The surface that this nanobody covered on a Streptomyces deazaflavin-dependent nitroreductase centred on an exposed β-strand, whose backbone was open to hydrogen bonding and whose small alanine side chains allowed a close approach. A neighbouring strand added an aspartate and a leucine, while helices and loops bordered the site with aromatic and polar residues. All structures and binding effects described here were model predictions, and experiments might show something different.

Target sequence: MAGVLRRDLLLTTRGRKSGLLRRAALAYVRDEDAYVLTASNAGADRHPVWYLNMLATPEVTLQVGAATFPATARPATEAESARLWPEVVAAMPSYAAYRTATTREIPLVLVTPTGRAS

Starting nanobody sequence: EVQLVESGGGLVQPGGSLRLSCAASGRTDDINVMAWYRQAPGKGRELVAGILSTGVTKYADSVKGRFTISRDNAKNTLYLQMNSLRPEDTAVYYCAATTIDISIFKPLKAEYFSYWGQGTLVTVSS

Residues were numbered sequentially along each chain, not by an antibody scheme. In the binder's CDR3 loop, Asp101 and Ser103 paired their backbones with the central target strand, which included Arg23 and Ala25. Binder Ile100, Ile102 and Tyr112 rested on that strand, and Phe105 lay against target Ser94, Tyr95 and Tyr98. Salt bridges joined binder Asp30 to target Arg22 and binder Lys106 to target Asp8. Each variant was made from, and compared with, the current lead, initially this starting design.

After p.Ile100Leu and p.Phe105Tyr, the binder was predicted to hold the target more loosely than the current lead did. Ile100 had fitted against target Leu10, Arg23, Ala24 and Ala25, and Phe105 against the tyrosine-bearing helix. The variant could not be placed reliably on the target. Either the shifted branch point or the added hydroxyl may have spoiled a close fit, and neither edit was kept.

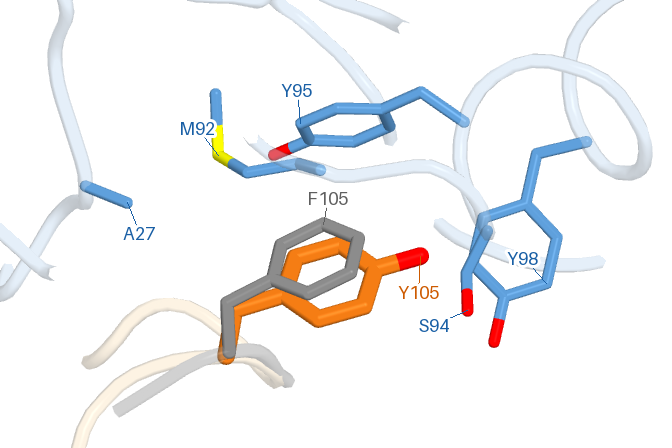
The p.Phe105Tyr edit, laid onto the earlier design's pose, with the old side chain gray, the new one orange and target residues including Tyr95 and Tyr98 blue. The close-ups each come from a single predicted structure, whose polar contacts are dashed; a bond that most other predictions lack is treated as absent in the text.

Carrying p.Ser114Leu, the nanobody was expected to be a weaker binder than the current lead. Ser114, late in CDR3, had made no lasting contact with the target, and the leucine variant gave no dependable bound structure. The contacts left this loss unexplained, and serine stayed.

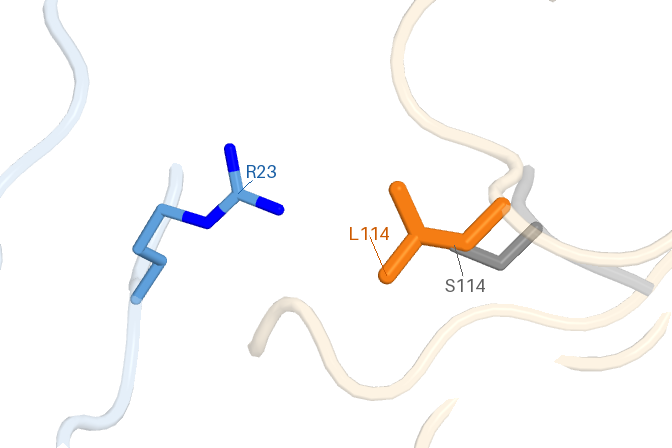
The p.Ser114Leu edit beside target Arg23.

For p.Ser103Trp, the computed verdict was a loss. Ser103 had hydrogen-bonded backbone to backbone with target Ala25 and touched target Leu26. No trustworthy pose emerged with tryptophan, whose large, rigid indole may have been hard to accommodate so near the paired backbones. The edit was dropped.

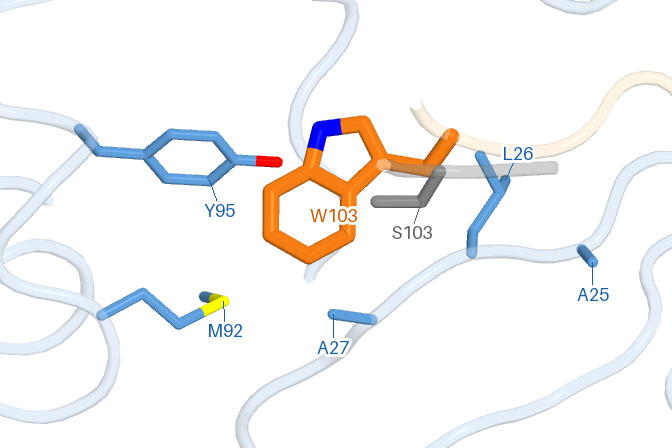
The p.Ser103Trp edit with target Ala25, Leu26, Ala27, Met92 and Tyr95.

Together, p.Ile100Val and p.Phe105Tyr were predicted to hinder binding, so the starting design remained the current lead. Valine offered one carbon fewer to the target's strands, and tyrosine again added a polar group to the ring facing its helix. The variant's placement was uncertain, and with neither edit tried alone, the loss could not be assigned to one of them.

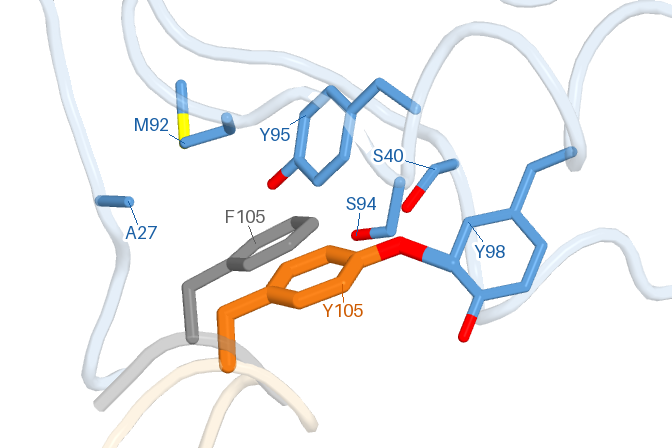
The p.Phe105Tyr edit among target Met92, Ser94, Tyr95 and Tyr98.

After p.Asp101Phe and p.Ile102Leu, the modelled binder held on about as tightly as the current lead. Phe101 preserved the backbone hydrogen bonds to target Arg23 and Ala25, and reached beyond target Ala24 to Leu26, Pro48 and Trp50. However, binder Leu102 only grazed target Ala25, and binder Ser103 lost both its backbone bond and its packing. The gains and losses may have cancelled, and the pair was not carried forward.

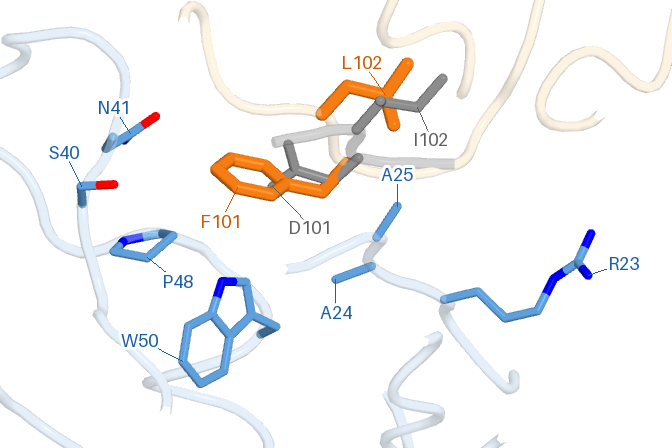
The p.Asp101Phe and p.Ile102Leu edits with target Arg23, Ala24, Ala25, Pro48 and Trp50.

With p.Asp30Glu and p.Ile100Pro, the nanobody was computed to be a weaker binder than the current lead. The first edit lengthened the CDR1 side chain that had paired with target Arg22. The second replaced a well-packed isoleucine with a residue that constrains the backbone, just ahead of the strand pairing. Proline was a plausible cause, but no reliable structure or single edit confirmed this, and both were discarded.

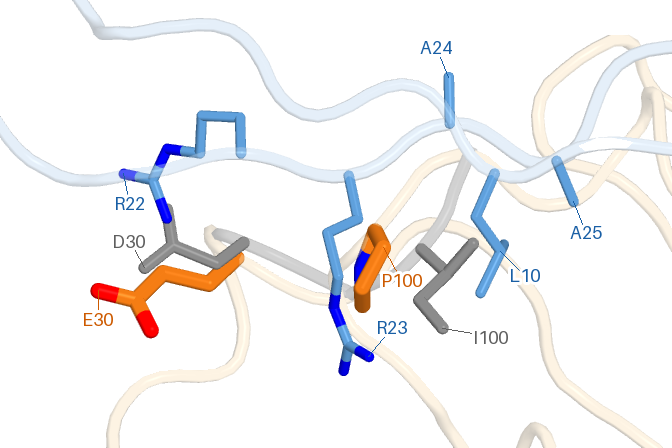
The p.Ile100Pro and p.Asp30Glu edits, laid onto the earlier design's pose, with target Leu10 and Arg22 through Ala25.

For p.Leu52Tyr with p.Tyr112Trp, the predicted verdict was a large gain. In CDR3, Tyr112 had reached only target Ala25, whereas the broader tryptophan ring also covered target Asp8 and Leu10, spanning both strands. Position 52, in CDR2, had no steady contact before or after. Elsewhere, binder Lys106 exchanged packing on target Ala25 for Ala27, and binder Thr54 slipped off target Ala42. The indole's wider coverage suggested an explanation, although the edits were not separated. Both entered the current lead.

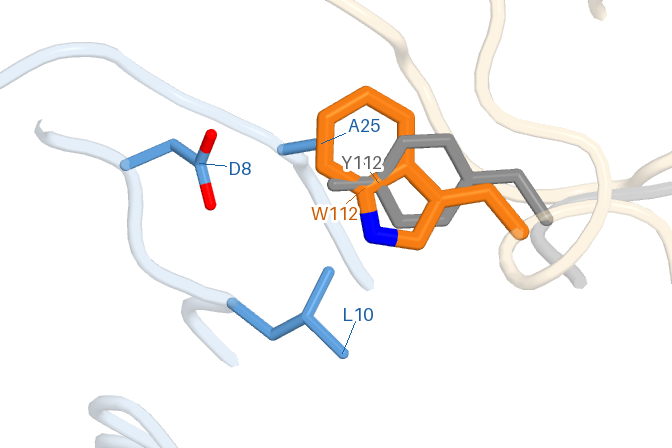
The p.Tyr112Trp edit with target Asp8, Leu10 and Ala25.

For this binder, p.Ser114Gln was predicted to be neutral. Serine and glutamine alike only brushed target Arg23, so the longer polar side chain apparently found no new partner. It was not retained.

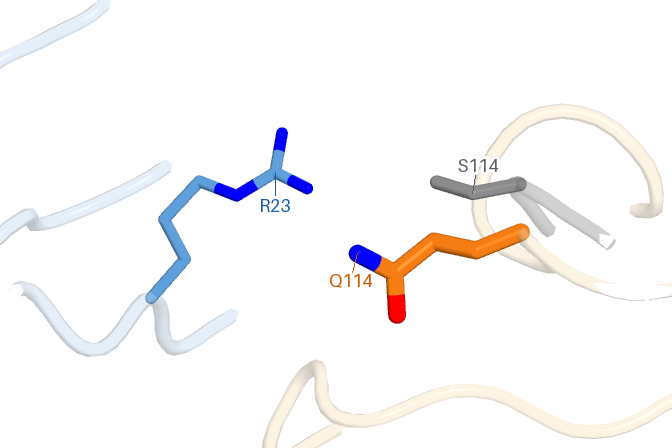
The p.Ser114Gln edit beside target Arg23.

After p.Asp101Glu, the binder was predicted to grip the target more tightly than the current lead did. Glutamate kept the backbone bonds to target Arg23 and Ala25 and the contact with Ala24. It also lay against target Val49 and Trp50 and hydrogen-bonded to their backbone. The extra methylene probably brought the carboxylate within reach of amide groups in this helical segment, which are good partners for a negative charge. Glu101 joined the current lead.

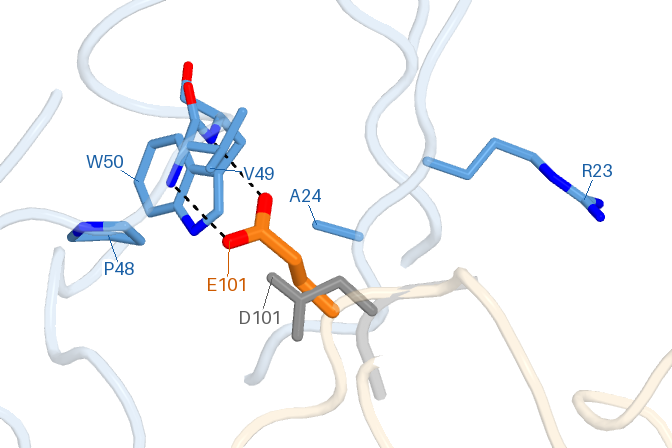
The p.Asp101Glu edit with target Arg23, Ala24, Pro48, Val49 and Trp50.

Carrying p.Ile102Leu alone, the nanobody was expected to be a far weaker binder than the current lead. Isoleucine had rested on target Ala25, which leucine scarcely reached. β-Branched residues favor extended backbones, so isoleucine may also have braced the strand pairing on either side. The earlier neutral variant containing Leu102 would fit this reading if Phe101 had compensated there. Ile102 stayed.

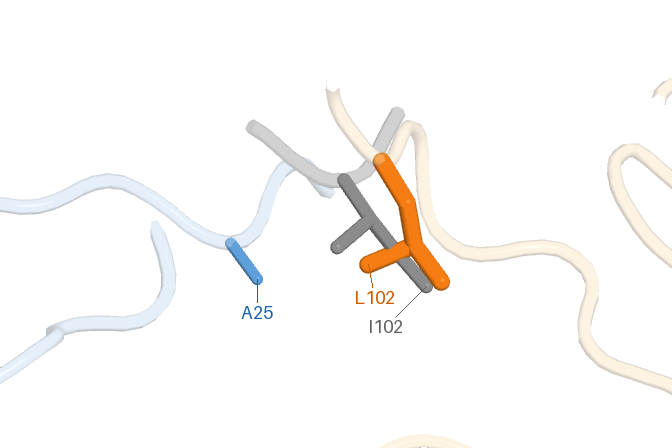
The p.Ile102Leu edit beside target Ala25.

The computed verdict on p.Ser114Tyr was neutral, and the current lead was unchanged. The ring, like serine, made only glancing contact with target Arg23. Tolerance of so large a residue suggested that bulk alone had not caused the loss with leucine, though that edit had been made in an earlier design.

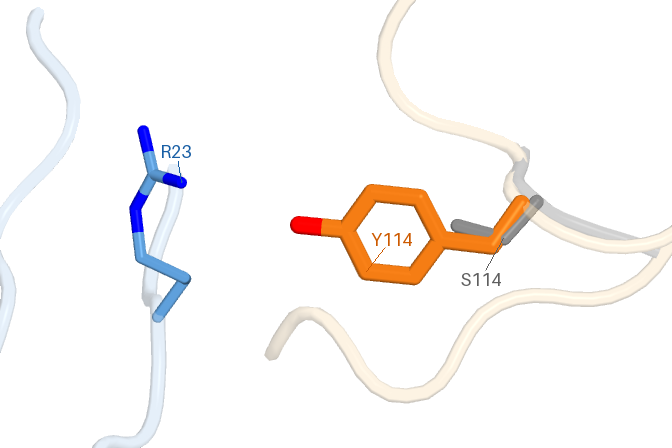
The p.Ser114Tyr edit beside target Arg23.

In CDR2, p.Tyr52Ser was predicted to hinder binding. Tyr52 had only skimmed target Ala42, yet with serine, which made no steady contact, the binder shifted on the target. Binder Glu101 lost its packing on target Trp50, binder Ser103 lost its backbone bond to target Ala25, and binder Phe105 replaced Ile104 against target Ala42. A large side chain at position 52 may therefore have supported CDR3 indirectly. Tyrosine was kept.

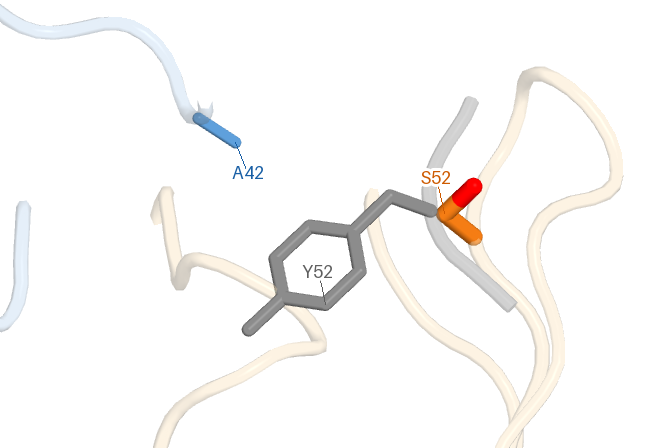
The p.Tyr52Ser edit near target Ala42.

After p.Thr99Asn, the binder's modelled hold was about as tight as that of the current lead. This CDR3 threonine had lightly touched target Arg23, and asparagine added an equally faint contact with target Arg22. Exchanging small polar residues at the rim seemed to matter little, and threonine remained.

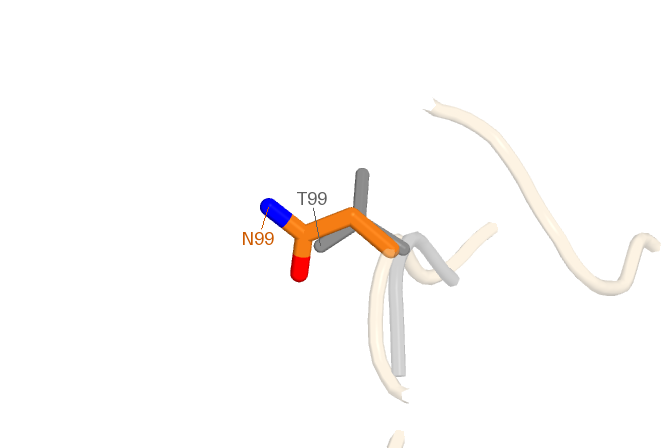
The p.Thr99Asn edit, with no target residue close enough to be drawn.

Carrying p.Lys106Leu, the nanobody was predicted to be a far stronger binder than the current lead. In CDR3, lysine had touched target Asp8 and Ala27 and formed a salt bridge with the aspartate. Leucine gave up the bridge but kept both contacts and added target Arg6, Ala25 and Leu26. Surface salt bridges often yield little because both charges must shed water, so a snug nonpolar fit across the strands was plausibly worth more. Leu106 was carried forward.

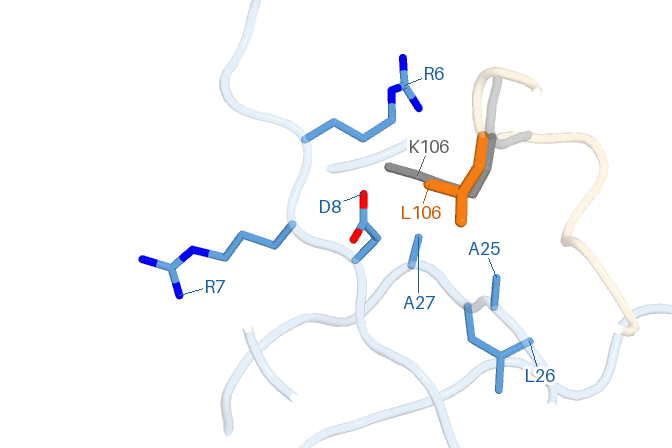
The p.Lys106Leu edit with target Arg6, Asp8, Ala25, Leu26 and Ala27.

For p.Ser103Met, the predicted verdict was neutral. Methionine maintained the backbone bond to target Ala25 and the contact with Leu26, and extended to target Ala27 and Tyr95. Its flexible chain may have found room where tryptophan had not, but the added contacts brought no evident benefit, and it was not adopted.

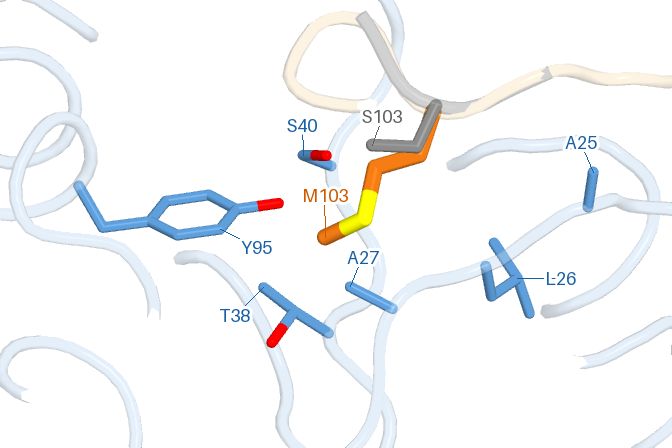
The p.Ser103Met edit with target Ala25, Leu26, Ala27 and Tyr95.

In combination, p.Asp30Glu and p.Ser103Gly were computed to be neutral for binding. Glu30 no longer bridged to target Arg22, while Gly103 lost contact with target Leu26 but kept the backbone bond to Ala25. Binder Ile100 and Ile102 also lost their packing on target Leu10 and Ala25, respectively. The contacts did not explain why these losses cost so little, although the surviving backbone bond may have mattered most. The current lead stood.

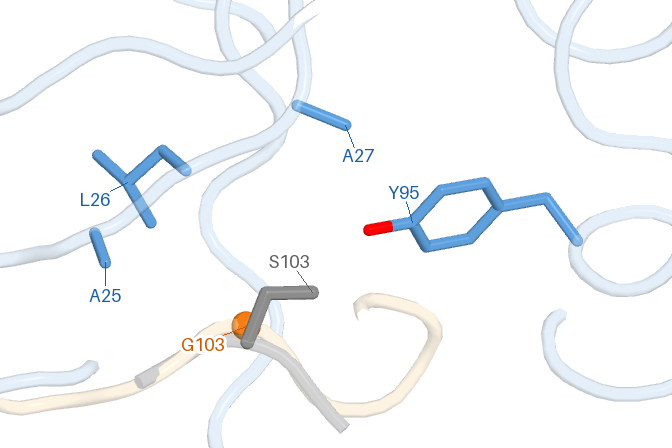
The p.Ser103Gly edit with target Ala25, Leu26, Ala27 and Tyr95.

After p.Leu106His, the binder was predicted to hold on far more loosely than the current lead. Histidine touched target Ala27 and hydrogen-bonded to its backbone, but gave up leucine's contacts with target Arg6, Asp8, Ala25 and Leu26. As with lysine, a polar interaction appeared to be a poor substitute for broad nonpolar packing, and leucine stayed.

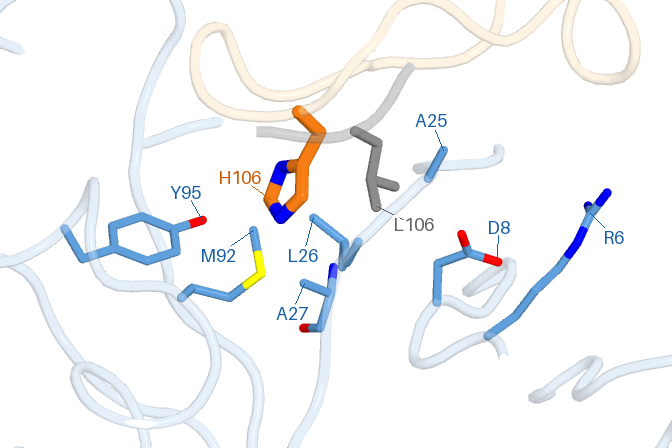
The p.Leu106His edit with target Arg6, Asp8, Ala25, Leu26 and Ala27.

Carrying p.Thr54Gln, the nanobody was expected to bind much as the current lead did. In CDR2, threonine had by now come to rest on target Ala42 and hydrogen-bond to its backbone. Glutamine kept the packing and bonded to target Asn41 instead, apparently an even trade along the same loop. The edit was not kept.

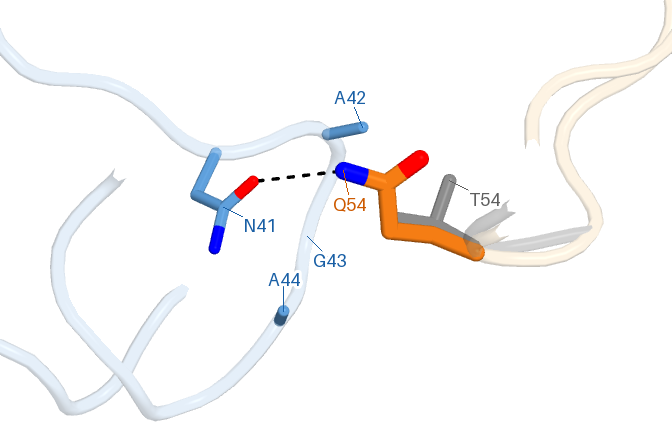
The p.Thr54Gln edit with target Asn41, Ala42, Gly43 and Ala44.

The best design in the series combined p.Leu52Tyr, p.Asp101Glu, p.Lys106Leu and p.Tyr112Trp. It was predicted to bind far better than the starting design, and its interface was modelled with confidence. Target Asp8 still had a salt bridge in this complex, now with binder Lys109.

Final nanobody sequence: EVQLVESGGGLVQPGGSLRLSCAASGRTDDINVMAWYRQAPGKGRELVAGIYSTGVTKYADSVKGRFTISRDNAKNTLYLQMNSLRPEDTAVYYCAATTIEISIFLPLKAEWFSYWGQGTLVTVSS

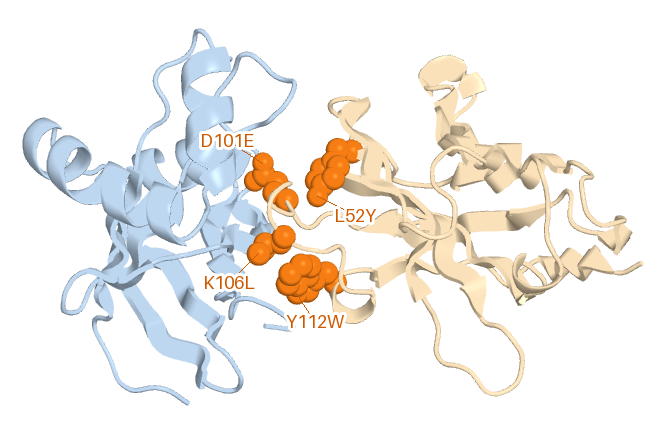
The whole final complex, with the target pale blue, the binder pale orange and the side chains that differ from the start as orange spheres.

Against this target, the predictions favored a CDR3 whose backbone paired with the exposed strand through binder positions 101 and 103, surrounded by closely fitting side chains. The clearest preferences were glutamate at 101, long enough to reach the backbone of target Val49 and Trp50, isoleucine at 102 against target Ala25, and leucine at 106 across both strands. Tryptophan at binder position 112 and tyrosine at 52 were favored as a pair, the former covering target Asp8, Leu10 and Ala25 and the latter perhaps steadying the pose. Binder Ile100 and Phe105 seemed best preserved, although they were changed only in combinations.

The predictions argued against leucine at binder position 102, lysine or histidine at 106, tryptophan at 103, serine at 52 and, for unclear reasons, leucine at 114. The edits tried at 54 and 99, and the others at 114, made little difference. The most promising side chains were those that extended their reach over the target while leaving the backbone pairing intact.